Engineer: How can a nanobody grip a site where cysteine, methionine and aromatic rings lie among charged side chains and exposed loop backbone? The target is a PoNe immunity protein domain-containing protein from the Bacillus cereus group.

Target sequence: MESICIDKFNCLYSMGRPMEVLRDFYPEIIEAMKKGWSGKYRYIDLLWVLSIGLMLDVSKDYIIELEKLVEKEKLNDYLIDFLFSYKDENWEGNTTEFIFVDPYKSIYRVVNAKNKEESVKELKEYLEGKWYKGHSDTGWYDSHENKNDIYNGYWSYESGAIVKILKLDDSSLKNTLYYPYDMVHYQRK

Starting nanobody: QVQLVESGGGLVQAGGSLRLSCAASGSIDSIALMGWYRQAPGKERELVAAIFVYRDTTYYADSVKGRFTISRDNAKNTVYLQMNSLKPEDTAVYYCAARDARTREIYWGQGTQVTVSS

Analyst: It has to cover the nonpolar surface while satisfying the polar groups around it. All structures and binding outcomes here are computed, not measured. Numbering runs sequentially along each chain.

Engineer: With tyrosine in place of Phe52 in CDR2, does the binder gain or lose affinity?

Analyst: It gains predicted affinity and becomes the parent for further changes. Phenylalanine lies against target Cys11, Asn152 and Gly153. Tyrosine keeps Cys11 and Gly153 and hydrogen-bonds to target Asn10 and the Gly153 backbone, which probably outweighs binder Ala32 losing touch with Asn152.

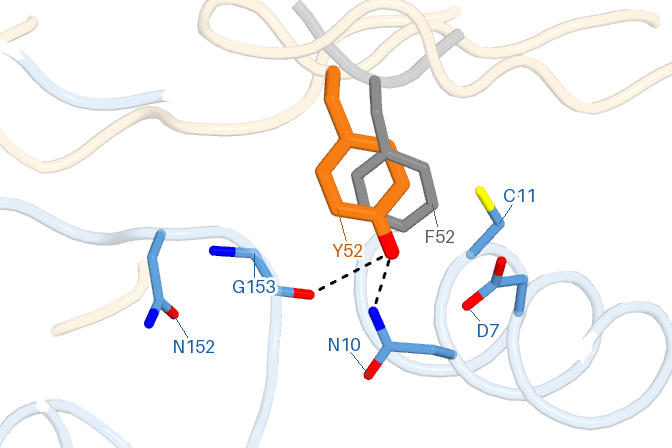
Tyrosine (orange) in place of Phe52 (gray), with target Asn10, Cys11 and Gly153 in blue. Each close-up shows one of several predicted models, with close polar atoms joined by dashes; some don't hold up in repeat predictions, and the text doesn't count them.

Engineer: Would asparagine in place of Arg55, also in CDR2, tighten or loosen the grip?

Analyst: Loosen it greatly, by prediction. Arginine rests against target Trp140 and Tyr154 and hydrogen-bonds to the latter. The asparagine design has no reliable placement, so its contacts are unknown.

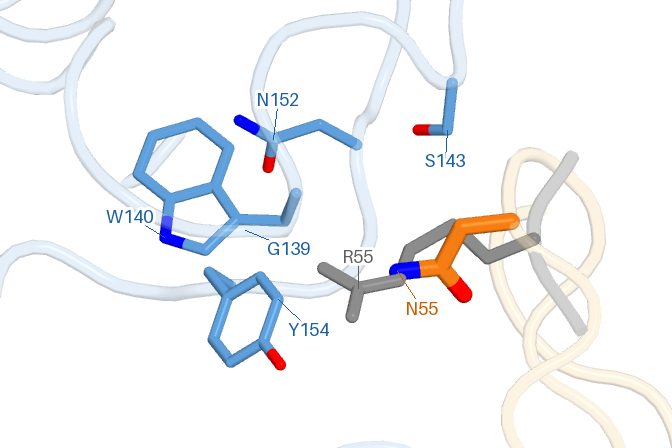
Asparagine in place of Arg55, overlaid on the parent's pose near target Trp140 and Tyr154.

Engineer: Does threonine in place of Arg55 make a better or worse binder?

Analyst: A far worse one in the models, with no dependable pose. Threonine may be too short to reach the target rings that arginine touches.

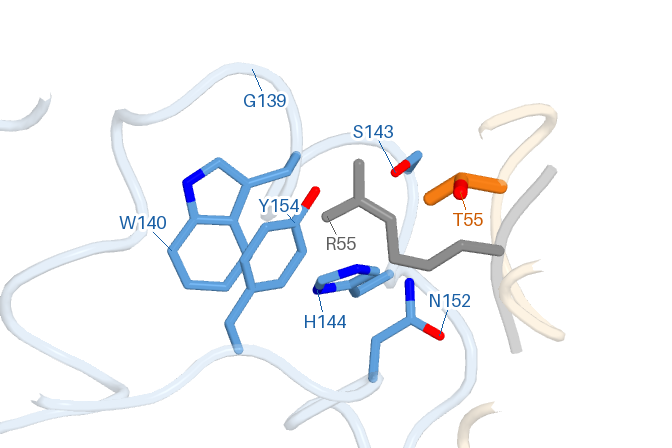
Threonine in place of Arg55, with target Trp140 and Tyr154.

Engineer: Does tyrosine in place of Arg55 weaken or strengthen binding?

Analyst: It sharply weakens predicted binding and leaves the docking uncertain. A ring and hydroxyl apparently cannot substitute for arginine's flexible, positively charged side chain.

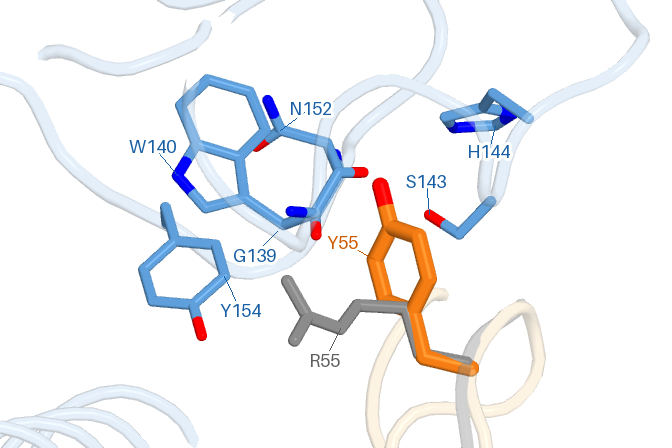
Tyrosine in place of Arg55, overlaid on the parent's pose near target Trp140 and Tyr154.

Engineer: With glutamine in place of Arg55, is affinity gained or lost?

Analyst: Predicted affinity is lost, though less severely, and the placement is again unresolved. Glutamine's flexible polar chain may partly imitate arginine, but it lacks the positive charge that suits aromatic faces. Arg55 stays.

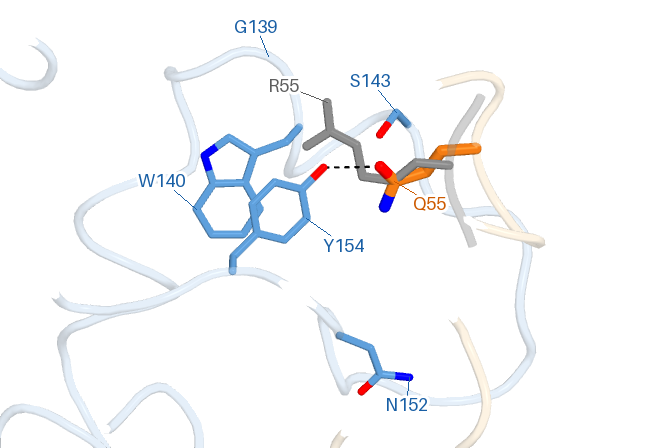
Glutamine in place of Arg55, with target Trp140 and Tyr154.

Engineer: Would lysine in place of Arg104 in CDR3 tighten or loosen the grip?

Analyst: Tighten it, as modelled, making this the parent. Arginine hydrogen-bonds to the backbone of target Lys174 and Tyr179 and leans on Lys174 and Tyr181. Lysine keeps those bonds, adds the Thr176 backbone and lies against Trp155. Its compact ammonium group may fit these carbonyls better. Binder Ala32 also regains target Asn152.

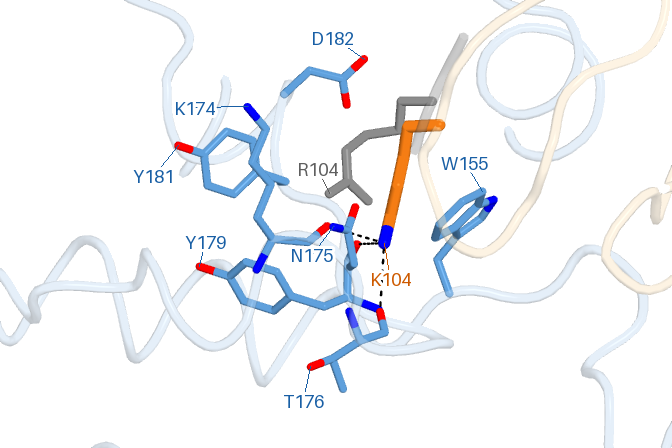
Lysine in place of Arg104, with target Trp155, Lys174, Thr176 and Tyr179.

Engineer: Is the binder better or worse with glutamate in place of Lys104?

Analyst: Much worse, by prediction, and no trustworthy pose emerges. Glutamate cannot donate lysine's hydrogen bonds, and the target's backbone carbonyls probably disfavor its negative charge.

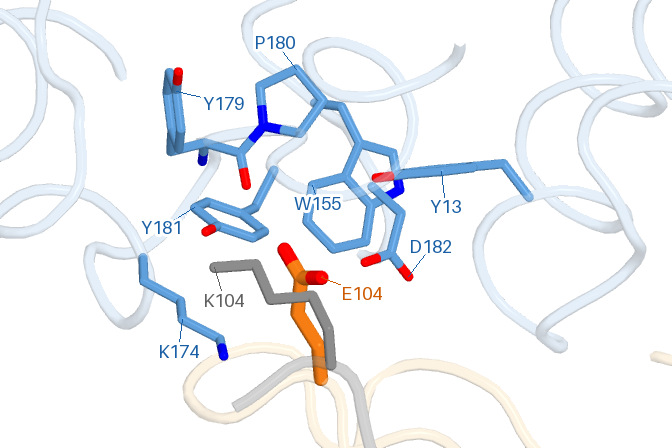
Glutamate in place of Lys104, with target Trp155, Lys174 and Tyr179.

Engineer: Does tyrosine in place of Ala50 in CDR2 weaken or strengthen binding?

Analyst: It greatly weakens computed binding. Alanine sits against target Met15, where a large ring may not fit, although the new complex is too uncertain to confirm a clash.

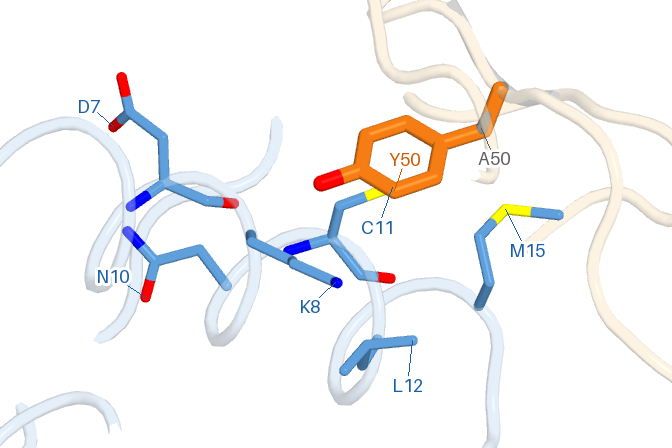
Tyrosine in place of Ala50, overlaid on the parent's pose near target Cys11 and Met15.

Engineer: Take glycine in place of Tyr59 in CDR2, with valine in place of Ala97 and arginine in place of Ile106 in CDR3. Does that design gain or lose affinity?

Analyst: It loses heavily in predicted affinity and cannot be placed reliably. In the parent, Tyr59 covers target Lys8, Cys11 and Leu12, while Ala97 grazes Met15 and Ile106 grazes Met15 and Gly16. No single change can be blamed.

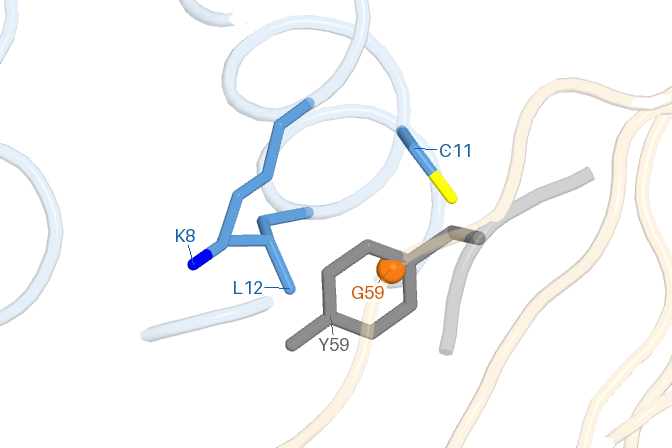
Glycine in place of Tyr59, with target Lys8, Cys11 and Leu12.

Engineer: Would lysine in place of Tyr59, alone, tighten or loosen the grip?

Analyst: Loosen it markedly, the models suggest, leaving no clear pose. It removes a ring from the target helix and may bring like charge toward target Lys8.

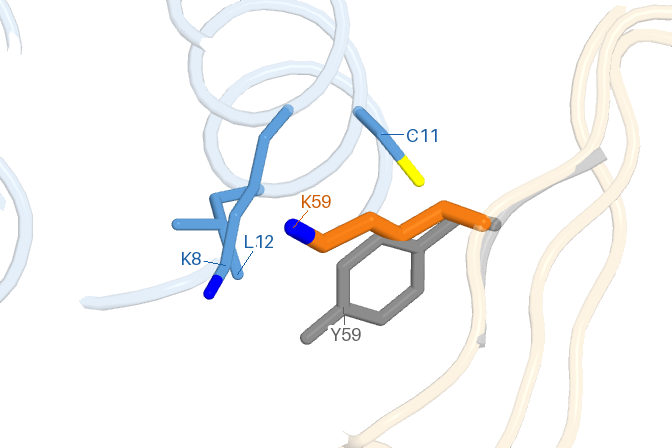
Lysine in place of Tyr59, overlaid on the parent's pose near target Lys8, Cys11 and Leu12.

Engineer: Does aspartate in place of Ala32 in CDR1 make a better or worse binder?

Analyst: A better predicted binder, and the new parent. Alanine's contact with target Asn152 gives way to a hydrogen bond with the Gly153 backbone, and binder Arg55 gains one to the Asn152 backbone. These bonds seem to outweigh the contacts lost between binder Tyr52, Arg99 and Arg102 and target Asn152, Tyr13 and Leu177, respectively.

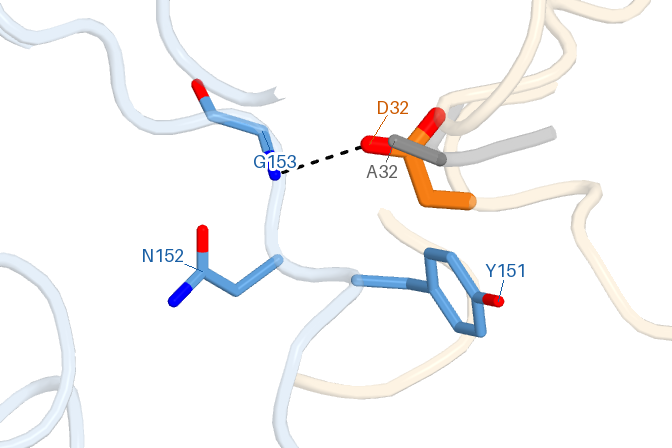
Aspartate in place of Ala32, with target Asn152 and Gly153.

Engineer: Does threonine in place of Tyr59 weaken or strengthen binding?

Analyst: Neither; predicted binding is about steady, and the parent keeps tyrosine. Threonine holds target Lys8 and Cys11 but misses Leu12. Binder Tyr52 trades target Gly153 for hydrogen bonds to Asn10 and the Asp7 backbone, perhaps offsetting packing lost here and at binder Leu33 and Tyr37.

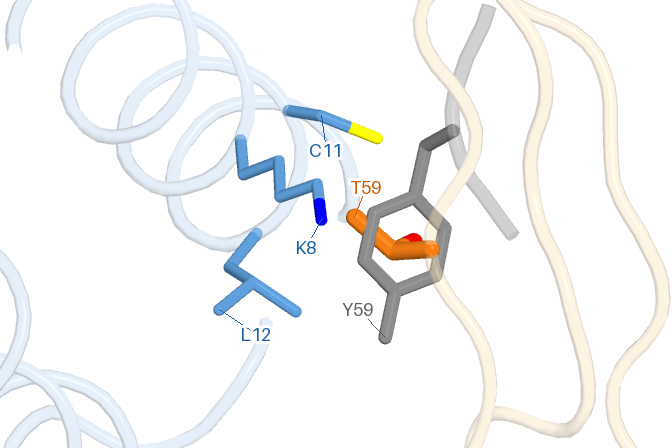
Threonine in place of Tyr59, with target Lys8, Cys11 and Leu12.

Engineer: Consider isoleucine in place of Leu33 in CDR1, with leucine in place of Val53 and isoleucine in place of Thr57 in CDR2. Is affinity gained or lost?

Analyst: Gained, by prediction, and all three carry forward. Ile33 keeps target Cys11 and Met15 but drops Ser14. Leu53 brushes target Glu145, where valine had no steady partner, and Ile57 still meets Asp7. Binder Lys65 also no longer sits near target Lys8, possibly easing repulsion. The credit cannot be divided among the changes.

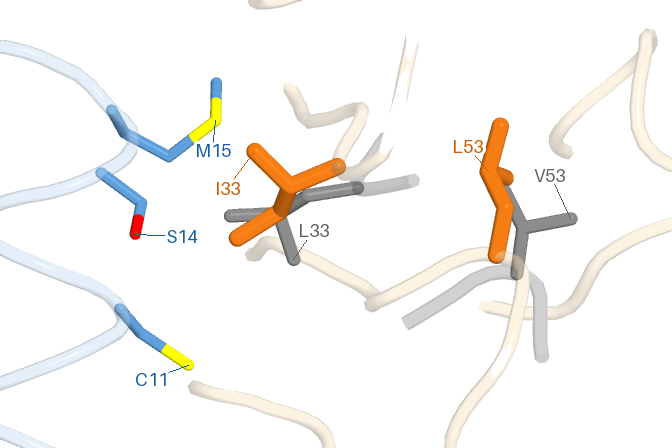
Isoleucine in place of Leu33 and leucine in place of Val53, with target Cys11, Ser14 and Met15.

Engineer: Would histidine in place of Met34 in CDR1 tighten or loosen the grip?

Analyst: Loosen it, as computed. Either residue only skims target Met15. Binder Lys65 returns near target Lys8, but binder Asp32 recovers a Gly153 backbone bond absent in the parent, so the contacts give no clear explanation.

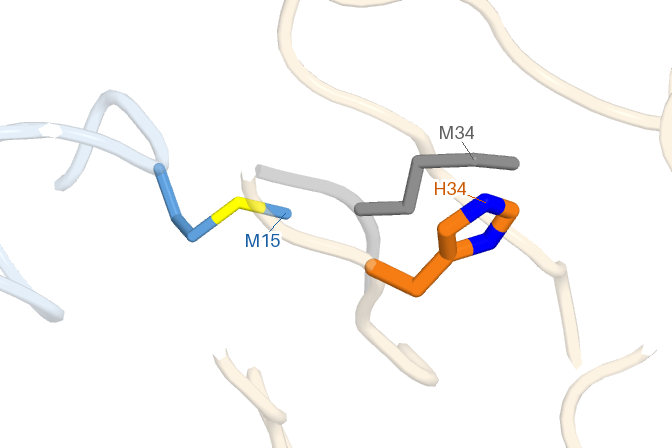
Histidine in place of Met34, with target Met15.

Engineer: Is the binder better or worse with glutamate in place of Tyr59?

Analyst: Far worse in the prediction. The binder shifts, and glutamate retains target Leu12 but loses Cys11 and even the oppositely charged Lys8. Binder Ile57 picks up Lys8, while binder Ile106 leaves Met15. This patch seems to need packing more than charge pairing.

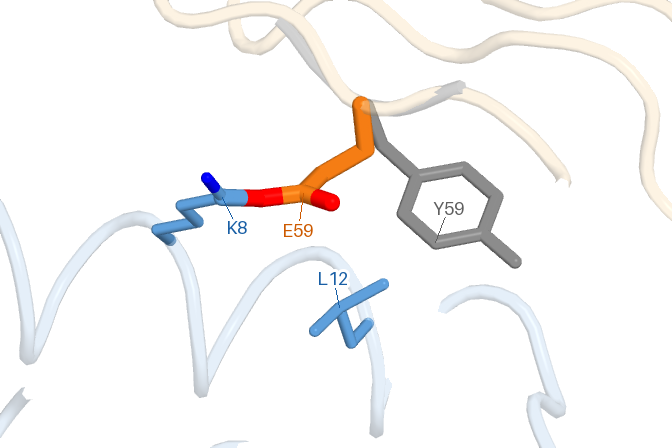
Glutamate in place of Tyr59, with the parent overlaid on the new pose near target Lys8 and Leu12.

Engineer: Does threonine in place of Arg99 in CDR3 weaken or strengthen binding?

Analyst: Neither; expected binding stays comparable, and Arg99 remains. Arginine touches target Ser14 and Trp155, whereas threonine touches Ser14 and Met15, apparently an even trade.

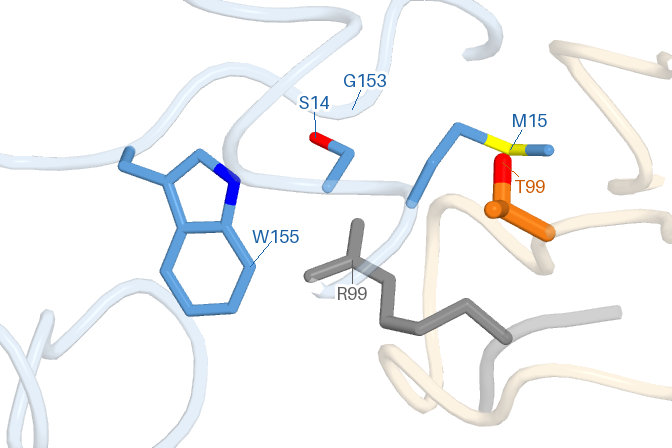
Threonine in place of Arg99, with target Ser14, Met15 and Trp155.

Engineer: Which design comes out best?

Analyst: The one combining Asp32, Ile33, Tyr52, Leu53, Ile57 and Lys104. It is predicted to bind far better than the start, with a confidently modelled interface.

Its sequence: QVQLVESGGGLVQAGGSLRLSCAASGSIDSIDIMGWYRQAPGKERELVAAIYLYRDITYYADSVKGRFTISRDNAKNTVYLQMNSLKPEDTAVYYCAARDARTKEIYWGQGTQVTVSS

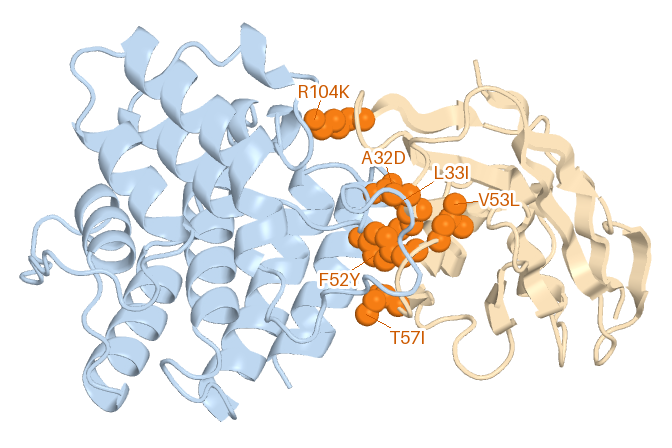
The final complex, with the target pale blue, the binder pale orange and side chains differing from the start as orange spheres.

Engineer: What does this target want from a binder?

Analyst: The predictions favor uncharged cover over the target helix around Cys11 and Met15, supplied by binder Ile33, Leu47, Tyr52, Tyr59 and Ile106, with Tyr37 bonding to the Met15 backbone. Around that core they favor positive side chains. Binder Arg55 meets target Tyr154 and forms a salt bridge with Asp7, binder Arg72 pairs with Glu145, and binder Lys104 bonds to the backbone of Lys174, Thr176 and Tyr179.

Tyrosine at binder position 52 and aspartate at 32 are also favored, though their hydrogen bonds come and go between models. Threonine is tolerated at 59 and 99. The predictions argue against replacing Arg55, and against either charge at 59, an acid at 104, a bulky ring at 50 or histidine at 34.